A loop histidine, the last of three in the zinc-binding motif typical of metzincin proteases, marked the site addressed by an 84-residue minibinder. The target was archemetzincin from a Nitrososphaeria archaeon, possibly just one domain of it. All structures here were computer models, and every effect on binding was predicted by scoring them rather than measured.

Target sequence: MNIVVIAPTWLDRELKESTEVLRKVYGKEAMIEKINEDKGRYFVDQNRNQADGLRMLAYLRLLKDPSLYTVWLTEEDLFINDFNFCFGLAYGNVAIVSTHRLRDRDMEVYISRLRKELSHEVGHLFGLKHCSNWRCVMYFSNTLLDTDRKTEDLCSNCRLALSRVSKSLPRR

Starting binder sequence: MDPEEVLKEFENKPLYFDNLDDFKKYLEKFANNVYLEDESEAILFFIIKSSDGKLKVLVVEFELKKDNGKLKAKPKVEIEEIYI

Folding the sequences together gives this model.
Amino acid sequence: MNIVVIAPTWLDRELKESTEVLRKVYGKEAMIEKINEDKGRYFVDQNRNQADGLRMLAYLRLLKDPSLYTVWLTEEDLFINDFNFCFGLAYGNVAIVSTHRLRDRDMEVYISRLRKELSHEVGHLFGLKHCSNWRCVMYFSNTLLDTDRKTEDLCSNCRLALSRVSKSLPRR
Amino acid sequence: MDPEEVLKEFENKPLYFDNLDDFKKYLEKFANNVYLEDESEAILFFIIKSSDGKLKVLVVEFELKKDNGKLKAKPKVEIEEIYI
Repeated sequence: MNIVVIAPTWLDRELKESTEVLRKVYGKEAMIEKINEDKGRYFVDQNRNQADGLRMLAYLRLLKDPSLYTVWLTEEDLFINDFNFCFGLAYGNVAIVSTHRLRDRDMEVYISRLRKELSHEVGHLFGLKHCSNWRCVMYFSNTLLDTDRKTEDLCSNCRLALSRVSKSLPRR
Repeated sequence: MDPEEVLKEFENKPLYFDNLDDFKKYLEKFANNVYLEDESEAILFFIIKSSDGKLKVLVVEFELKKDNGKLKAKPKVEIEEIYI
């Protein structure tokens, strides 16, 4: 199943790094779709000043081709249900990654975080669960410290799990 | 709403409305669960449980189409997961 990464036109570096990490970790060539705006702004709850992740997932699920995996990059800060924020979300064939809390004065720290979060959410699209190995990209990050200390790559157990899911189940 | 109330509300039977505006008003009673619709589809999420970077949800998807001058909304209910 093909992957498309959707982002505002000004996130050129982020798009480049996203396609590179997907190639490195998953061996997948992603398509790119650039848009002239960040539509995440239409989902902002004014009281929270954060975009509603459930509403964005619903929007993306209803508009996109179910035969594609779709990853949406936004600059909006995300919340979901009772979580005060999240770095990304995955549901079925669609995922969202927020750059908002990943940013850093050091560009290399920011890009490292983005690549890890992108790799993590795409792992969920391929059917991977959270991993208990704190060095694995599939480790659930509660904080930026969790993200900063893990790698962008799958541990051996998750890579094995990926190969088993790919062989036994059709993608949707 | 709890999962049993969701399943009872959306029991595999089409709902009929005079128009899209009436359907949107119906959806307002689920205000914190209603997410975007267009003229052909709508989706609701009902959170069952949240833990360890995962949400278990009841998802209600509506297929909307005209039927004899009314708007027919056909629900489909599934249990799914959202990952963080």

In the starting model, the binder's tail lay beside that histidine, target H130, and binder Y83 paired its backbone with target A90 in a strand. The binder's sheet covered a helical face bearing target L54, A58 and L62, along with nearby Y91, I80 and F83. A script made each candidate by changing the baseline, the best design up to that point. All changes named below were in the binder.

Candidate 1, E41R/L55F/E81L/I82Y, was predicted to impair binding severely. Binder L81 could not keep the glutamate's salt bridge to target K129, and F55 retained target I80 but lost F83. Binder Y82 stayed against target Y91 while trading L57 for L54. The lost charge pair and poorly fitting rings were both plausible costs, and the starting design remained the baseline.

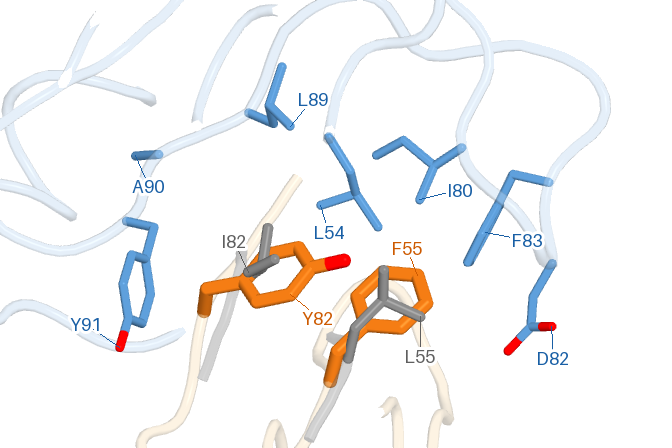
I82Y and L55F near target L54, I80, F83 and Y91, with old side chains in gray, new ones in orange and target residues in blue. Each close-up shows one of several predicted models, with close polar atoms joined by dashes; the text counts only contacts that most of the models share.

With E41P/A42L/L55Y, candidate 2 had lower predicted affinity. The changed positions kept their partners: binder P41 met target L62, L42 only grazed it, and Y55 lay against target I80 and F83. Binder I43 shifted from target A58 toward R61. These contacts explained little, though proline removes a backbone hydrogen-bond donor and may have strained the binder's third strand.

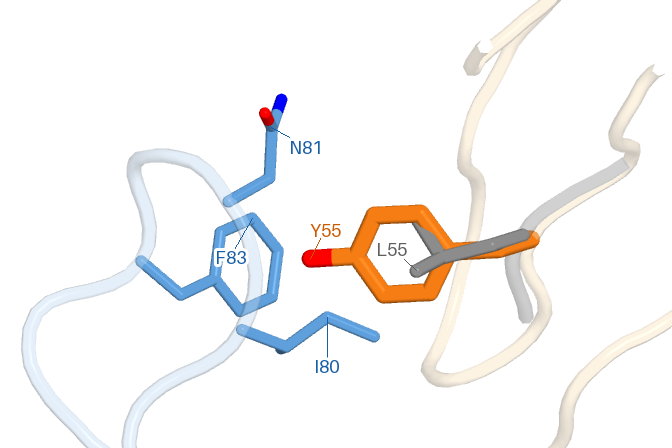
L55Y beside target I80, N81 and F83.

Candidate 3 carried V34I/E41D/F45H and was predicted to impair binding. Binder F45 had spanned target L54, A58 and Y91, whereas the smaller, more polar histidine reached only A58. The short D41 fell away from target L62, and I34 remained at the fringe of target R55. Thinner coverage of the hydrophobic helix face was the likely cost.

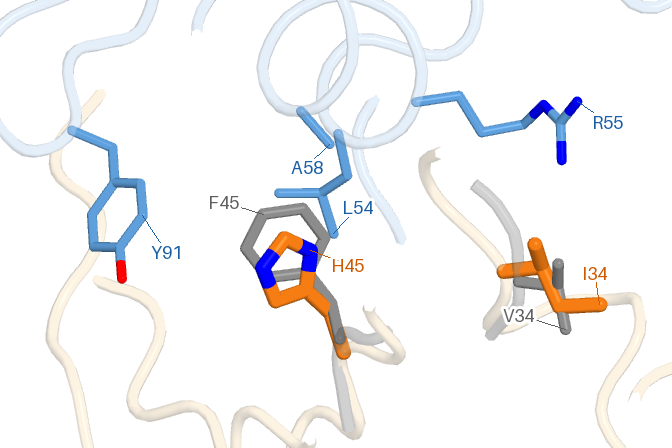
F45H and V34I with target L54, R55, A58 and Y91.

Predicted affinity fell sharply for candidate 4, I47V/L55N/E80Q. Binder V47 still met target N81, but N55 lost target F83 and put a polar amide beside I80, a poor chemical match. Binder Q80 rested on target Y91 without the hydrogen bond that glutamate had made. Either loss could have contributed.

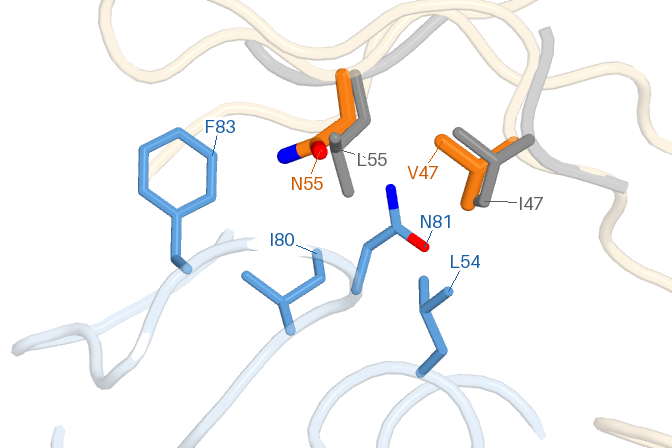
L55N and I47V among target L54, I80, N81 and F83.

Candidate 5, Y35F/F45L/I47F/L55D, also had lower predicted affinity. Binder L45 preserved the phenylalanine's partners, and F35 kept target R55 while exchanging L54 for A58. The charged D55 lost target I80 and hardly reached F83, although the larger F47 now covered both. That apparent compensation was not enough, and binder I84 also lost its backbone hydrogen bond to target H120.

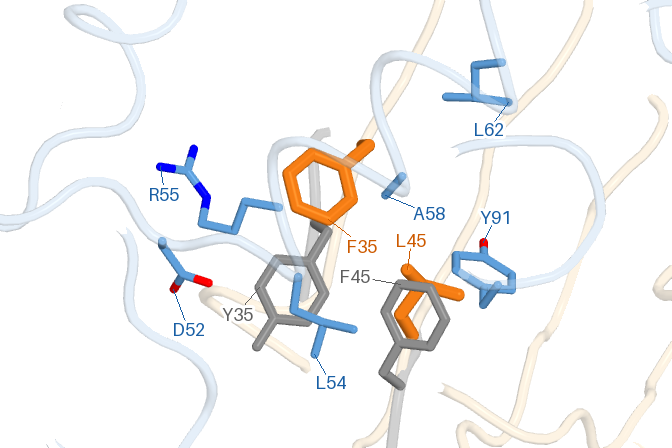
F45L and Y35F near target L54, R55, A58 and Y91.

I43E/I82F/Y83I, in candidate 6, was predicted to impair binding heavily. The model could not place this binder reliably, so any explanation rested on the old contacts. Binder I43 had covered target A58 and L62, an unwelcoming surface for a charge. Binder I82 had fitted against target L57 and Y91, and Y83 had lain along target H124 and K129. Three parts of the interface had been altered together, and none could be singled out.

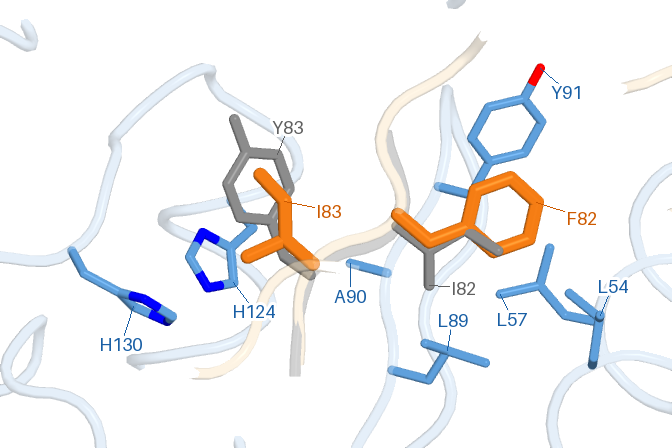
Y83I and I82F with target L57, A90, Y91, H124 and H130.

Candidate 7, V34F/E37K, was predicted to improve binding. Binder E37 had made no lasting contact, but lysine lay across target L62 and L63, probably using the hydrocarbon part of its long side chain. Binder F34 only brushed target R55 and A58. Nearby, binder N33 gained target L54, and Y35 gained target F43 and Y59, suggesting that this edge of the sheet had settled more fully onto the target. Both changes entered the baseline.

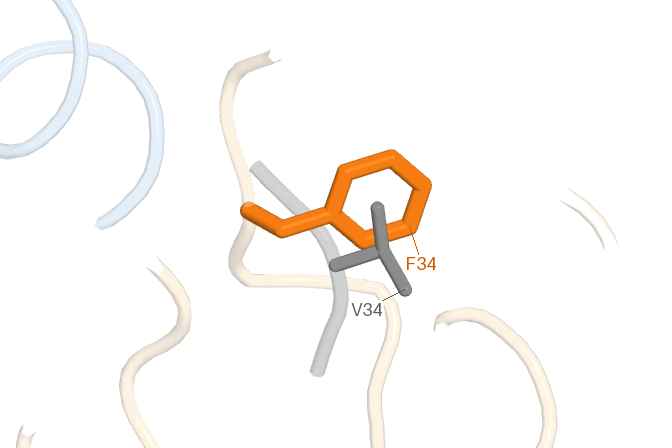
V34F, with no target residue near enough to be drawn.

For candidate 8, N32E/Y35N/E80K, predicted affinity was much lower. Binder N35 made a hydrogen bond to the backbone of target R55 and kept A58 and Y59, but it no longer reached target F43. Binder E32 had no persistent partner, K80 still lay on target Y91, and K37 lost target L63. The new hydrogen bond may have been a poor exchange for a broad ring, though the charge reversal at binder position 80 could also have mattered.

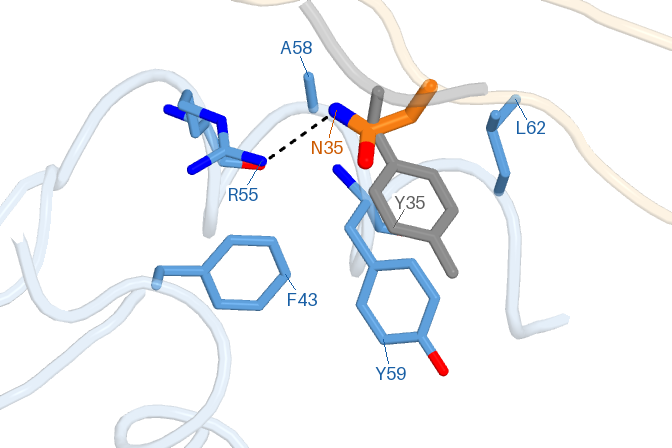
Y35N beside target F43, R55, A58 and Y59.

Candidate 9 introduced N33H/I82V/I84L, and its predicted affinity was higher. Binder H33 stayed on target L54 and added a hydrogen bond to target D52. Despite being smaller, binder V82 added target L54 and L89 to L57 and Y91. Binder L84 kept target I80, F83 and F140, gained C86 and L89, and preserved the backbone hydrogen bonds to target H120 and H130. The reshaped aliphatic pair seemed to seat the tail more snugly. All three changes were carried forward, their separate contributions unknown.

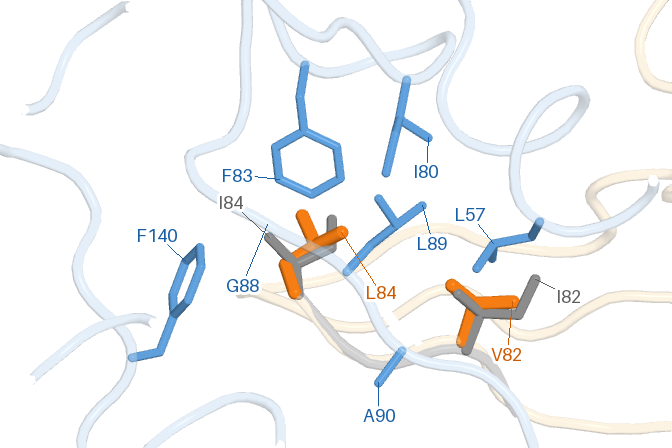
I84L and I82V among target L57, I80, F83, L89 and F140.

Candidate 10, H33Y/F45Y/D52N/E80D, was predicted to impair binding markedly. It formed new hydrogen bonds, from binder Y33 to target N81, N52 to target N142 and D80 to target Y91. However, it gave up the bond between binder H33 and target D52, and a salt bridge that binder E80 made with target R172 in this baseline. Binder Y45 also lost target L54 and L57, perhaps because its hydroxyl did not suit that nonpolar patch.

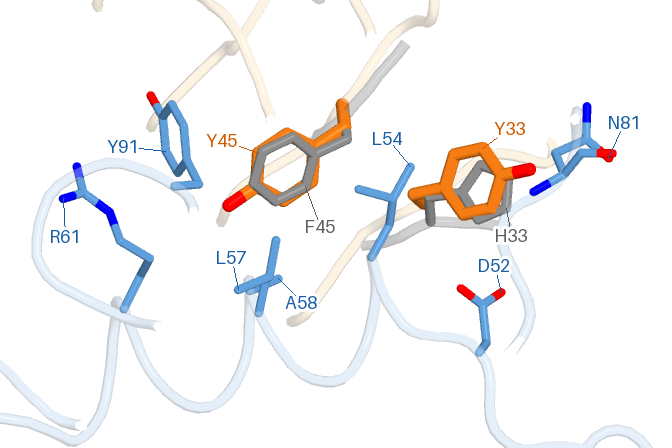
H33Y and F45Y near target D52, L54, L57, N81 and Y91.

A large drop in predicted affinity followed N32H/K37P/S51A in candidate 11. Binder K37 had been hydrogen-bonded to the backbone of target L62 while covering L62 and L63, and proline kept only the nonpolar contact with L62. Binder positions 32 and 51 lost contacts that were already faint. That made the proline the likeliest cause, through shorter reach or distortion of the second strand.

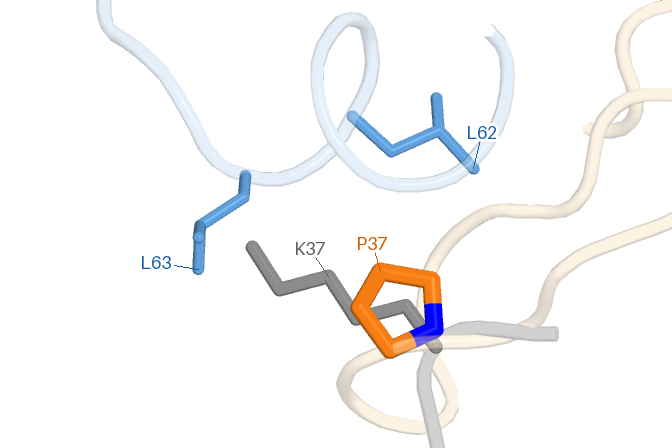
K37P next to target L62 and L63.

Candidate 12, V82M/Y83V, was predicted to impair binding. The longer binder M82 lost target L89. Binder V83 maintained the backbone pairing with target A90 and still touched H124, but lost both the side-chain contact and the hydrogen bond with target K129. Strand pairing alone apparently did not make up for these side-chain losses.

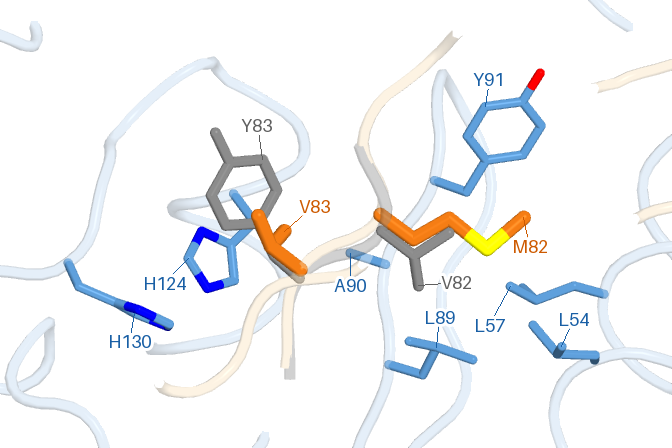
Y83V and V82M with target L57, L89, A90, Y91 and H124.

With N32D/E41W/L84H, candidate 13 showed far lower predicted affinity. Binder D32 remained peripheral, and the bulky W41 found nothing beyond target L62. Binder H84 had the same neighbors as leucine but lost the backbone hydrogen bond to target H120. A polar ring in this hydrophobic pocket may have shifted the binder, since its F45 also lost target L57 and its L55 lost target F83.

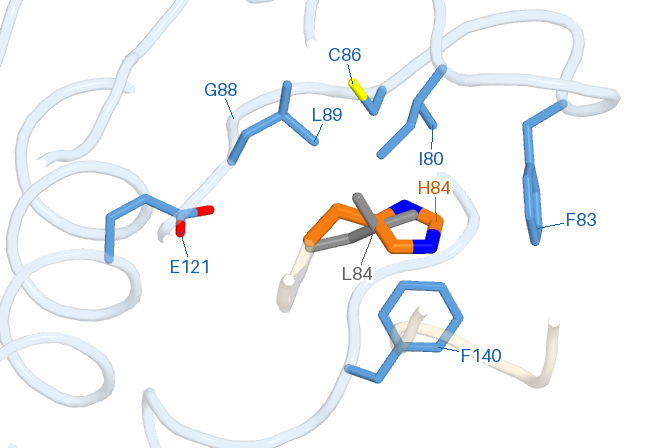
L84H among target I80, F83, C86, L89 and F140.

Candidate 14, Y35K/K37R, was predicted to impair binding strongly. Binder K35 kept target A58 and Y59 but lost F43, as asparagine had. Binder R37 retained the hydrogen bond to the backbone of target L62 yet no longer covered L63. Both changes thus uncovered hydrophobic surface, and the added positive charge near target R55 may have been a further cost.

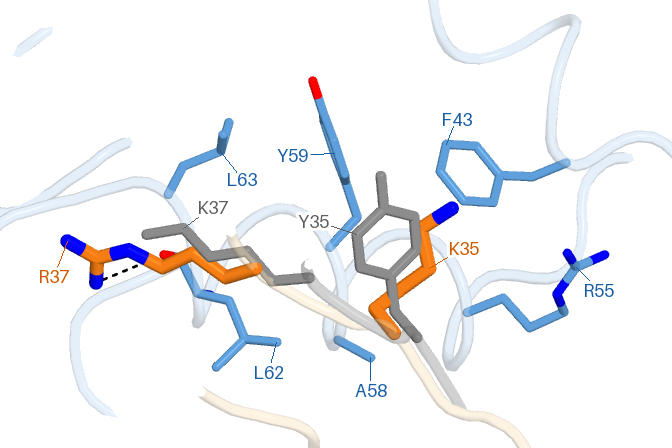
Y35K and K37R near target F43, A58, Y59, L62 and L63.

D2T/L36V/E41Q/K54V gave candidate 15 higher predicted affinity. The contacts offered little explanation: binder T2 and V36 had no regular target partner, Q41 met target L62 as glutamate had, and V54 only skimmed target H130. Removing a charge beside a leucine may have helped, as may placing strand-favoring valines in the sheet. All four changes joined the baseline.

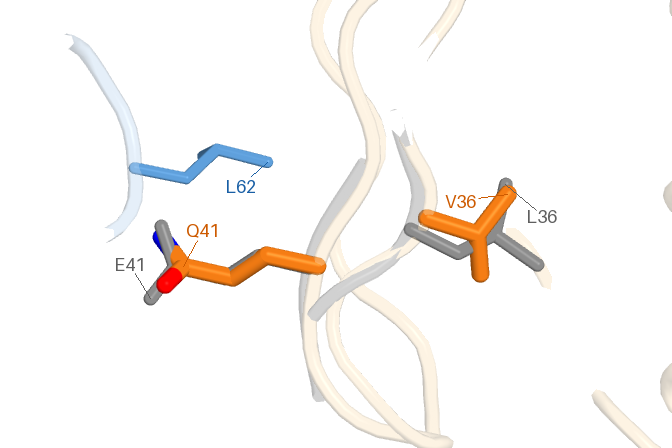
E41Q and L36V with target L62.

Candidate 16, D52H/Y83W, left predicted affinity essentially unchanged. Binder W83 kept the pairing with target A90 and spread over H124, K129 and H130, but lacked tyrosine's hydrogen bond to K129. Binder H52 lost the backbone hydrogen bond to target H130. Extra ring contact may have offset those losses, and neither change was adopted.

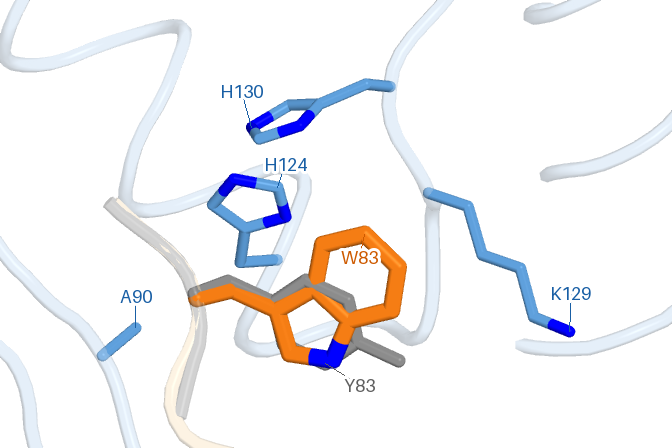
Y83W beside target A90, H124, K129 and H130.

Candidate 15 was the best design overall, with a confidently modelled interface and much higher predicted affinity than the start. It had accumulated D2T/N33H/V34F/L36V/E37K/E41Q/K54V/I82V/I84L.

Final binder sequence: MTPEEVLKEFENKPLYFDNLDDFKKYLEKFANHFYVKDESQAILFFIIKSSDGVLKVLVVEFELKKDNGKLKAKPKVEIEEVYL

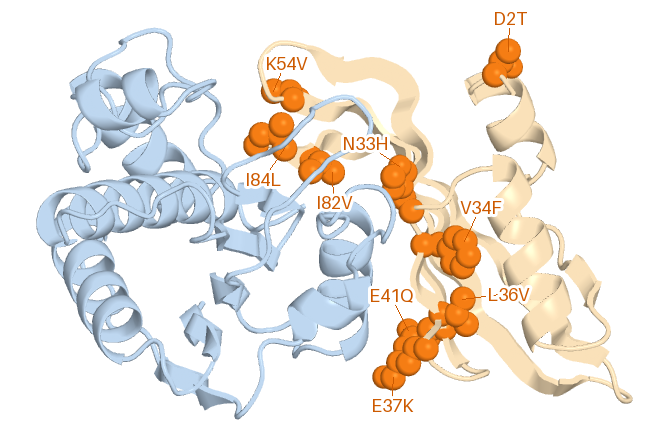
The whole final complex, with the target in pale blue, the binder in pale orange and side chains that differ from the start as orange spheres.

Because changes always came in groups, preferences at single positions remained inferences. At the binder's tail, the predictions favored a compact valine at 82 against target L54, L57, L89 and Y91, and a large aromatic at 83 along target H124 and K129, with its backbone paired to A90. They favored leucine at binder position 84, filling the pocket of target I80, F83, C86, L89 and F140 while its backbone bonded to H120 and H130.

Across the sheet, the favored binder residues were F45 and I43 over the target helix around A58, L55 against target I80 and F83, and Y35 reaching target F43 and Y59. At the edges, the predictions favored binder H33 bonding to target D52, K37 across target L62 and L63, a neutral Q41 beside L62, and retention of E80 by target Y91.

The predictions disfavored candidates with polar or charged replacements at binder positions 43, 45, 55 or 84, bulkier residues at 55 or 82, loss of the ring at 35 or 83, or proline in the contacting strands. New hydrogen bonds did not rescue candidates that also gave up hydrophobic coverage.